# Designing an antibody Fv against Bacteroidota ZapA

This site on the cell division protein ZapA posed a mixed chemical problem. Two helical stretches and the loop between them presented hydrophobic side chains beside charged ones and open backbone groups, so a binder had to cover greasy surface without stranding polar atoms. Every structure and binding effect described here was computed, and none was measured.

Target sequence: MEERSINVEVAGRAYPLTIHQAEEVNVRRAVDEINESMARFKAGFPLTDKQDLLAMAALEVTVRALNSNAARQEAEAAAALVEEIDRMLGDLRS

Starting Fv: VH: QVQLQESGPGLVAPSQSLSITCTVSGFTHIFYEDNWVRQPPGKGLEWLGMINTPGSTNYNSALKSRLSISKDNSKSQVFLKMNSLHTDDTARYYCARQTYEFKVYWGQGTTLTVSS VL: DIVLTQSPASLSASVGETVTITCRASGNVDGYLAWYQQKQGKSPQLLVYYASNLADGVPSRFSGSGSGTQYSLKINSLQPDDFGSYYCQHSYNKQVTFGGGTKLEIK

This is the structural model for those sequences.
Amino acid sequence: MEERSINVEVAGRAYPLTIHQAEEVNVRRAVDEINESMARFKAGFPLTDKQDLLAMAALEVTVRALNSNAARQEAEAAAALVEEIDRMLGDLRS
Amino acid sequence: QVQLQESGPGLVAPSQSLSITCTVSGFTHIFYEDNWVRQPPGKGLEWLGMINTPGSTNYNSALKSRLSISKDNSKSQVFLKMNSLHTDDTARYYCARQTYEFKVYWGQGTTLTVSS
Amino acid sequence: DIVLTQSPASLSASVGETVTITCRASGNVDGYLAWYQQKQGKSPQLLVYYASNLADGVPSRFSGSGSGTQYSLKINSLQPDDFGSYYCQHSYNKQVTFGGGTKLEIK
Repeated sequence: MEERSINVEVAGRAYPLTIHQAEEVNVRRAVDEINESMARFKAGFPLTDKQDLLAMAALEVTVRALNSNAARQEAEAAAALVEEIDRMLGDLRS
Repeated sequence: QVQLQESGPGLVAPSQSLSITCTVSGFTHIFYEDNWVRQPPGKGLEWLGMINTPGSTNYNSALKSRLSISKDNSKSQVFLKMNSLHTDDTARYYCARQTYEFKVYWGQGTTLTVSS
Repeated sequence: DIVLTQSPASLSASVGETVTITCRASGNVDGYLAWYQQKQGKSPQLLVYYASNLADGVPSRFSGSGSGTQYSLKINSLQPDDFGSYYCQHSYNKQVTFGGGTKLEIK
């Protein structure tokens, strides 16, 4: 379990982070998503300052993550039901 | 669907103040920029200022000493106030709402005449 | 503040012709330039955003181009419904400015 020091840039500012090595891919992806969301909002709202752009990006990314978690939970519940039906059919054959 | 409608006084005397209300309906996005734009008869468009979702404002630098833009989220209304009116302020006044998906919704505008 | 100069101020053309309207900025607007169409007695309508992207529902005979300080709107195969006024608009550095407009009249 190794820690790493990385530098990431969010909203034009550099942040040194100490992270678990296994999380580096997700941390870098999160940084990219925040910066990409800010770029889209800046293109659409060119009069909006950087603090507001960051707030907008944070809200967008967080709502998307929450919606994705709900969809995954529904898929897991459906998969569990299919497995239960398959076990019931297997018991009837034996 | 999305509708913007301006409501204002129509006729105002010089040196008095203008208040125009923009009422927004059917809008479902959280984030927006609302702009006020005017057009004198037979002339081009002039930007007056904006207010966004958090309430931050920017104003046309030539007019900013006379302008105030505010909003009431509970009523879905945006307000333009302009003080010390001149006859040159005679124009059609529009509100417009822009989304980050590059959709811009315009009201039909309301005419202001500044005359003695 | 950045000033936008449109050319020409007025233009007459026939149905089926191709026309180009130009917009010159007094300083770099970094592609934050839009084009609006305004038909007589109507509110403006967005045609092009971010220099070259067509707004939803805008026919492909419209196109925008340019960068830095020089931008153009091109209308291929003019239709009777295309006459009216056209405005460029920048939204750079916390200010919005419209160009002076171009009136397009059908011959």

Numbering runs sequentially along each chain and follows no antibody scheme. Binder residues carry HC (heavy chain) or LC (light chain), and unprefixed residues belong to the target. Each trial was compared with the template, the best design up to that point.

## 1. HC F31E

HC F31, in CDR-H1, rested against target F41, F45, M56 and L59. Upon its substitution with glutamate, the complex was predicted to form less readily, and the template was retained. The variant could not be placed reliably, but a carboxylate was probably a poor partner for this hydrophobic cluster.

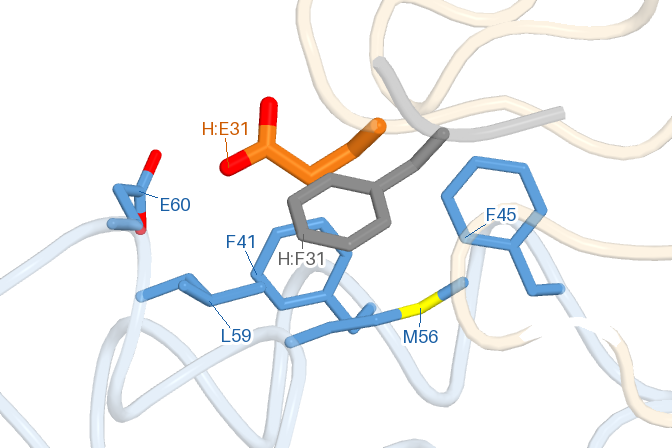
HC F31E beside target F41, F45, M56, L59 and E60, with the old side chain gray, the new one orange and target residues blue. In every panel, a dashed line is a polar contact in that particular model; some don't hold up in repeat predictions, and the text doesn't count them.

## 2. LC Q95L

LC Q95, in CDR-L3, only grazed target L47. Predicted affinity with leucine showed no departure from the template, which stayed. The contact remained marginal, suggesting that added hydrophobicity had little to reach here.

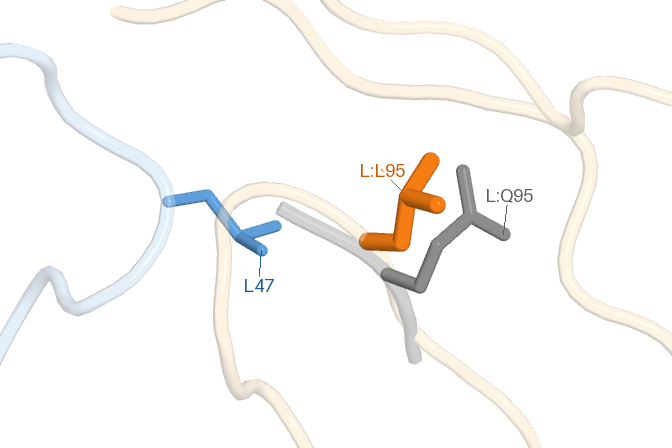
LC Q95L near target L47.

## 3. LC S91R

LC S91, also in CDR-L3, lay against target P46. After the substitution, the binder was predicted to hold on about as tightly as the template, so arginine was not adopted. It kept the P46 contact but found no salt bridge, and HC N58 lost its hydrogen bond to the L47 backbone.

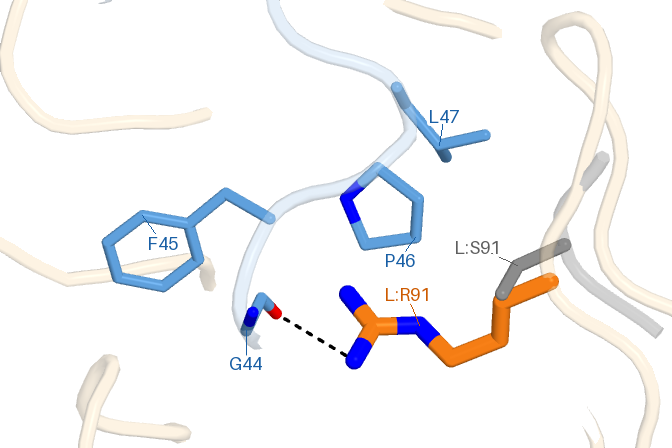
LC S91R with target G44, F45, P46 and L47.

## 4. HC F102Y

HC F102, in CDR-H3, covered target A43 and G44. In the tyrosine variant, the predicted hold on the target was unchanged, and the template stood. Keeping the ring may have sufficed, though the pose was too uncertain to show what the hydroxyl did.

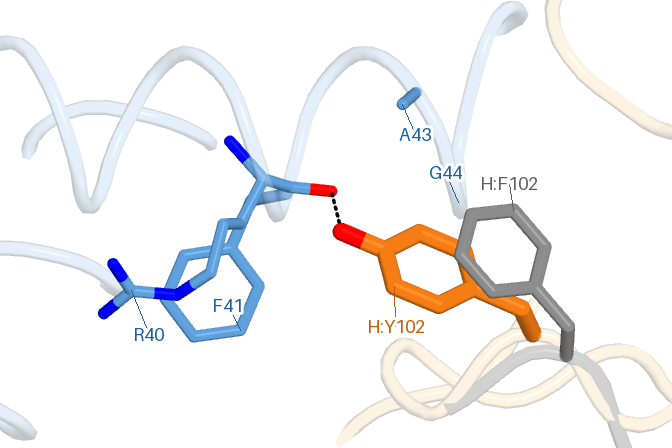
HC F102Y with target R40, F41, A43 and G44.

## 5. HC N52W/P54A

In CDR-H2, HC N52 brushed target T48 and D52, while HC P54 sat against D52 and M56. Due to these substitutions, the modelled interaction was undermined, and both were discarded. No dependable pose emerged. Tryptophan may have crowded a polar spot, or alanine offered too little surface, but the effects could not be separated.

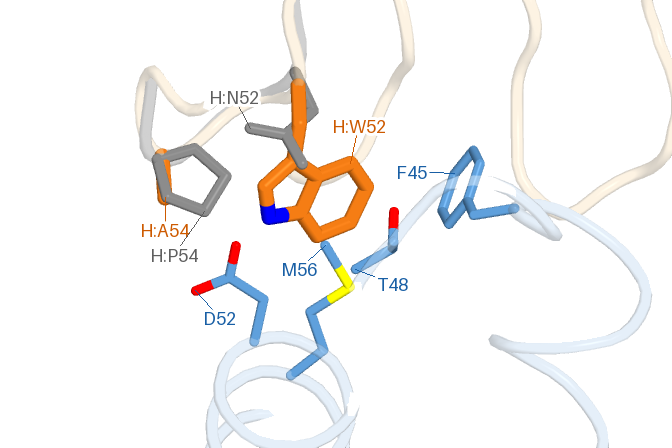
HC N52W/P54A laid onto the earlier design's pose, with target F45, T48, D52 and M56.

## 6. LC S91I

This substitution replaced the small, polar LC S91 beside target P46 with a branched hydrocarbon. The predicted outcome for engagement was an improvement, and the variant became the template. Isoleucine reached both P46 and L47. HC E33 also gained hydrogen bonds to the L47 and T48 backbone, and LC K94 met L47. Better nonpolar packing probably seated the whole target loop more snugly.

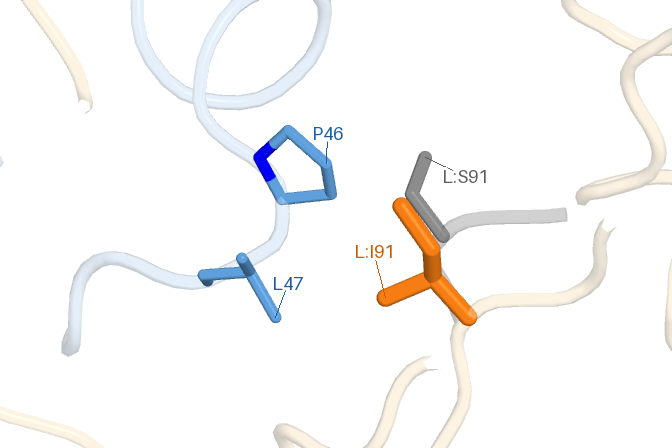
LC S91I with target P46 and L47.

## 7. HC F31M/Q98L

HC F31 occupied the hydrophobic cluster, and HC Q98, in CDR-H3, hydrogen-bonded to the backbone of target G44. Upon the double substitution, the complex was predicted to form less readily, so neither was kept. The pose was unresolved. Methionine lacks the ring's flat face and leucine's side chain cannot hydrogen-bond, and either loss could have mattered.

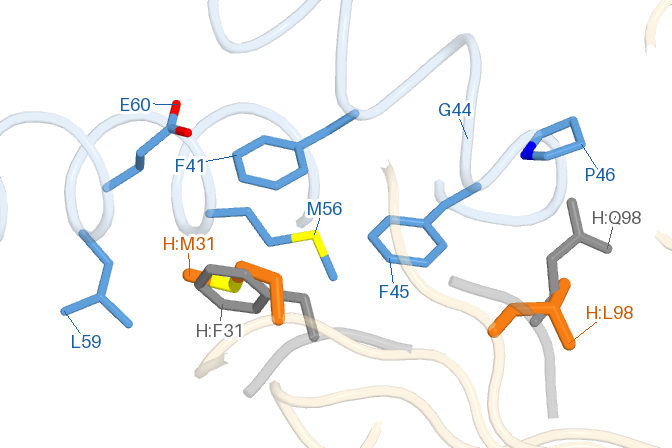
HC F31M/Q98L with target F41, G44, F45, P46, M56 and L59.

## 8. HC I30L/LC I91R

HC I30, in CDR-H1, had no persistent target contact, whereas LC I91 lay against P46 and L47. Predicted affinity declined from the template, which was retained. HC L30 remained uninvolved. LC R91 touched P46 and hydrogen-bonded to the G44 backbone but left L47, and HC E33 lost its L47 contacts and T48 backbone bond. Since arginine had only matched serine in trial 3, surrendering isoleucine's advantage was the likelier cause, although HC I30L was never tested alone.

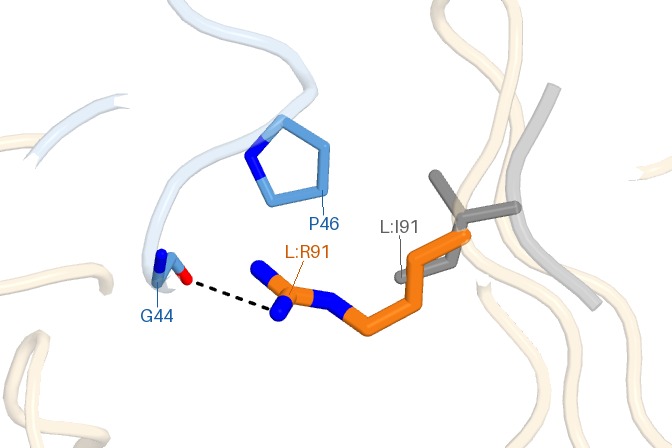
LC I91R with target G44 and P46, the old binder laid onto the new pose.

## 9. HC T99V

HC T99, in CDR-H3, made only glancing contact with target G44 and F45. After the substitution, the binder was predicted to hold on more loosely, and threonine stayed. Valine made the same faint contacts, while HC P54 lost M56. The local contacts did not explain the decline, but the hydroxyl may have supported the CDR's shape.

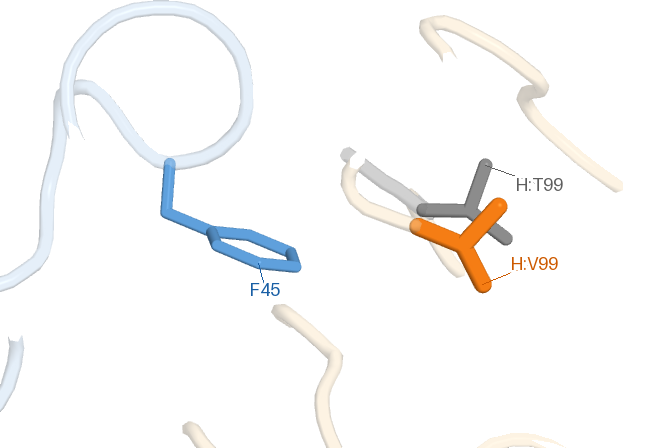
HC T99V near target F45.

## 10. HC N35G/F102L

HC N35, in CDR-H1, was just within reach of target L47, and HC F102 covered A43 and G44. In this variant, the predicted hold was much weaker, and the template remained. No trustworthy pose was obtained. Glycine might have loosened the binder's own structure, or leucine might have covered the helix end less well than a ring.

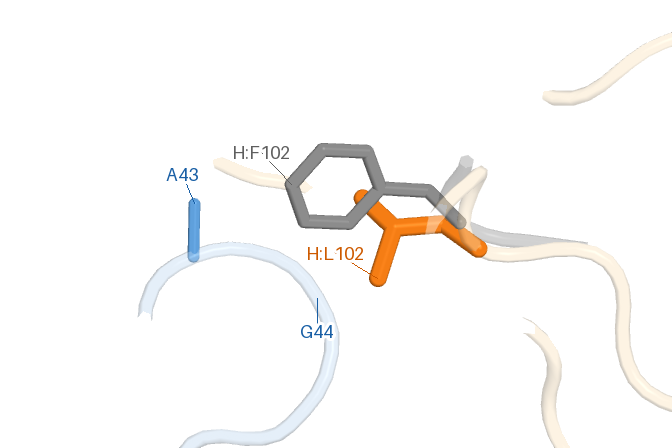
HC F102L with target A43 and G44.

## 11. HC E33I/P54H

HC E33, in CDR-H1, touched target F45 and L47 and hydrogen-bonded to the L47 and T48 backbone and the T48 side chain. HC P54 met D52 and M56. Due to the substitutions, the modelled interaction was undermined, and neither was carried forward. Isoleucine could not have supplied glutamate's hydrogen bonds, but with an uncertain pose and histidine introduced alongside, the cause stayed open.

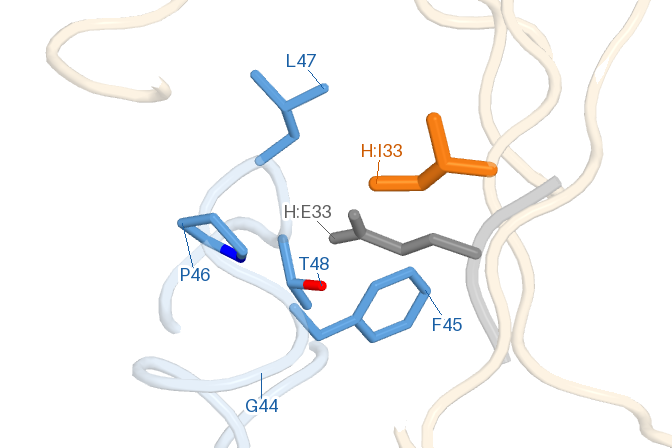
HC E33I with target G44, F45, P46, L47 and T48.

## 12. HC S56R

HC S56, in CDR-H2, hydrogen-bonded to target D52. The predicted outcome of arginine for engagement was no change, so serine was retained. A salt bridge formed with D52, but HC F31 lost F45, and HC E33 lost its packing and backbone bond with L47. The gain and losses may have cancelled.

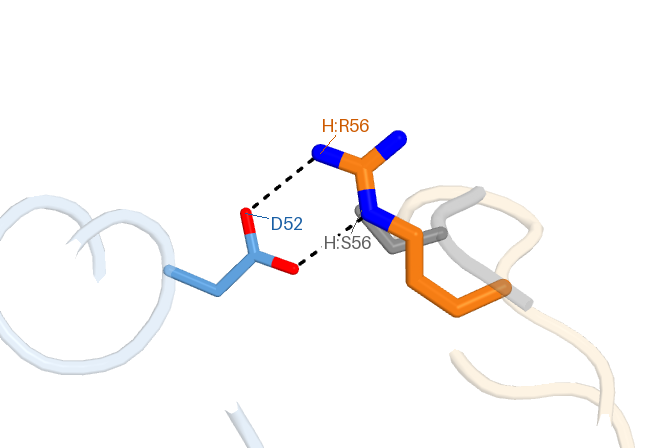
HC S56R with target D52.

## 13. HC P54F

HC P54 lay against target D52 and M56 on the second helix. Upon substitution with phenylalanine, the complex was predicted to form more readily, and this variant became the template. The ring kept both contacts and extended to A55 and L59, probably covering hydrophobic surface beyond proline's reach. Alanine would have been too short and histidine more polar, though both had been tested only in pairs.

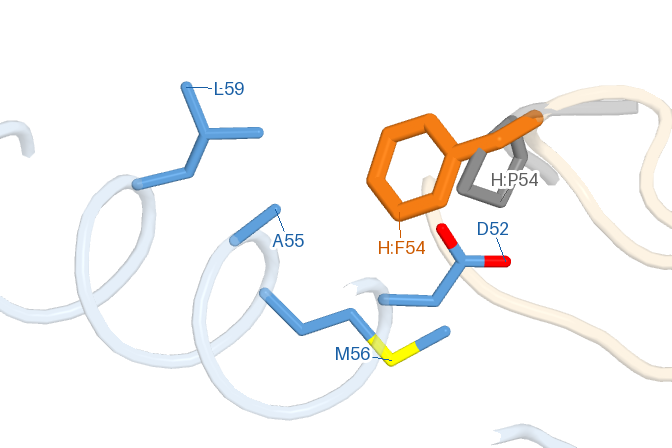
HC P54F with target D52, A55, M56 and L59.

## 14. HC F31R/S56N

HC F31 contacted target F41, F45, M56 and L59, and HC S56 bonded to D52. Predicted affinity fell far below that of the template, which stayed. HC N56 preserved the D52 bond, while HC R31 kept F41, F45 and M56 but missed L59, and HC F102 lost G44. Charge within the hydrophobic cluster was the likelier problem, echoing trial 1, though arginine was not isolated.

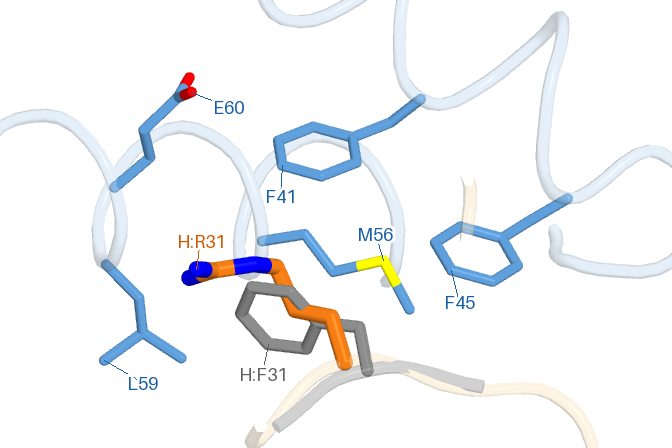
HC F31R with target F41, F45, M56, L59 and E60.

## 15. HC F31Y

This substitution added a hydroxyl to the HC F31 ring in the same cluster. Afterward, the binder was predicted to hold on about as tightly as the template, and phenylalanine stayed. Tyrosine kept F41, F45 and M56 and gave up L59. An uncharged aromatic ring therefore seemed more important than that particular contact.

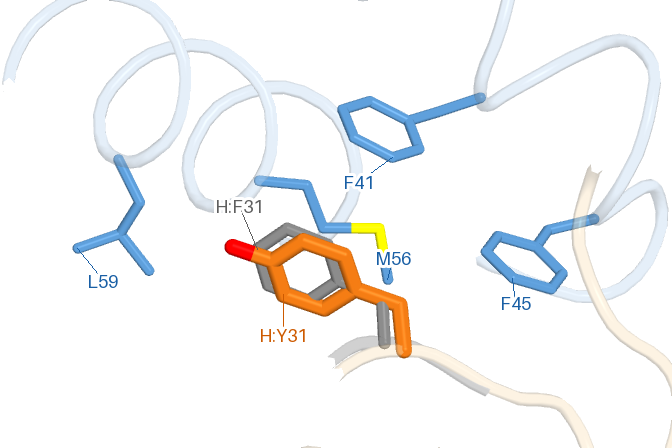
HC F31Y with target F41, F45, M56 and L59.

## 16. LC I91L/Q95W

In this template, LC I91 rested on target P46, and LC Q95 skimmed L47. In the double variant, the predicted hold was weaker, and both substitutions were dropped. LC L91 reached P46 and L47, LC Y32 gained P46, and LC W95 remained peripheral. However, HC E33 lost its L47 contacts and T48 backbone bond, as in trial 8. Either leucine's different branching or tryptophan's bulk may have shifted the loop.

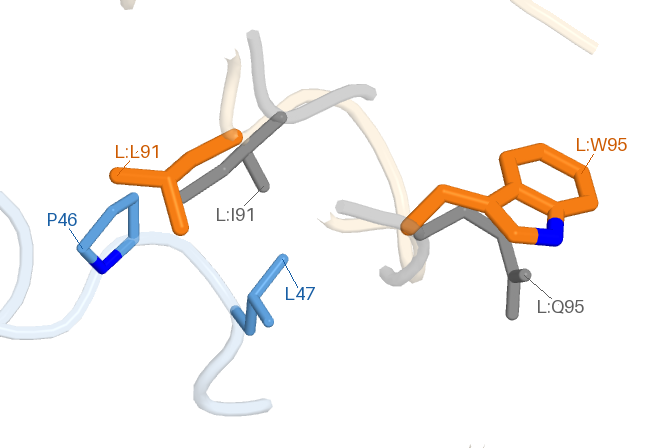
LC I91L/Q95W with target P46 and L47.

## 17. HC N58Q/Y100N

HC N58, in CDR-H2, hydrogen-bonded to the backbone of target L47, and HC Y100, in CDR-H3, lay against F41 and F45. Due to these substitutions, the modelled interaction was reinforced, and both entered the template. HC Q58 traded the hydrogen bond for packing against L47, while the smaller HC N100 still met both phenylalanines. These contacts did not clearly explain the gain, and neither substitution could be credited alone.

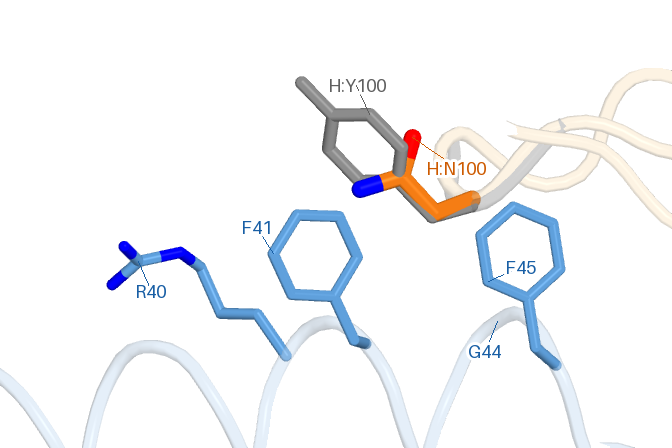
HC Y100N with target R40, F41, G44 and F45.

## The best design and what the target favored

The best design combined LC S91I with HC P54F/N58Q/Y100N. It was predicted to bind far better than the start, with moderate confidence in the modelled interface.

Final Fv: VH: QVQLQESGPGLVAPSQSLSITCTVSGFTHIFYEDNWVRQPPGKGLEWLGMINTFGSTQYNSALKSRLSISKDNSKSQVFLKMNSLHTDDTARYYCARQTNEFKVYWGQGTTLTVSS VL: DIVLTQSPASLSASVGETVTITCRASGNVDGYLAWYQQKQGKSPQLLVYYASNLADGVPSRFSGSGSGTQYSLKINSLQPDDFGSYYCQHIYNKQVTFGGGTKLEIK

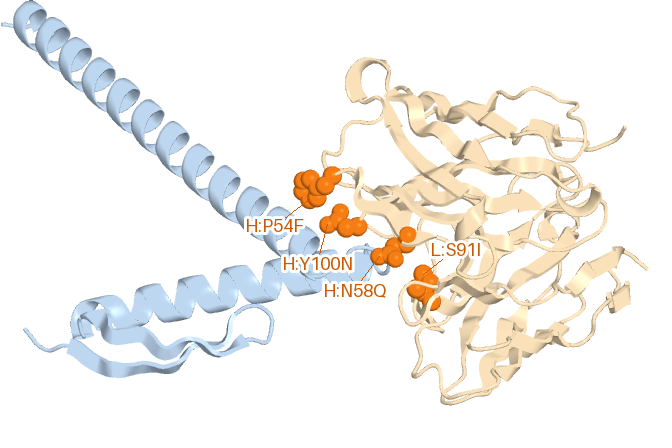
The final complex, with the target pale blue, the binder pale orange and side chains differing from the start as orange spheres.

The predictions favored aromatic cover on the helices, with phenylalanine or tyrosine at HC 31 against F41, F45 and M56, and phenylalanine at HC 54 along A55, M56 and L59. A ring at HC 102, over A43 and G44, also appeared worth keeping, whereas HC 100 did not need one when paired with HC Q58.

At the target loop, they favored isoleucine at LC 91 beside P46, with HC W47, HC M50, HC Q58, LC K94 and LC V96 surrounding L47. Polar partners completed the modelled interface: HC E33 bonded to the L47 and T48 backbone, HC Q98 to that of G44, and HC N52 and HC S56 to D52.

The predictions argued against charge at HC 31, valine at HC 99 and, less certainly, nonpolar replacements for HC E33 or HC Q98. Arginine at HC 56 or LC 91 and larger hydrophobic surface at LC 95 brought no predicted benefit, and variants that added a contact while disturbing HC E33 never surpassed their template.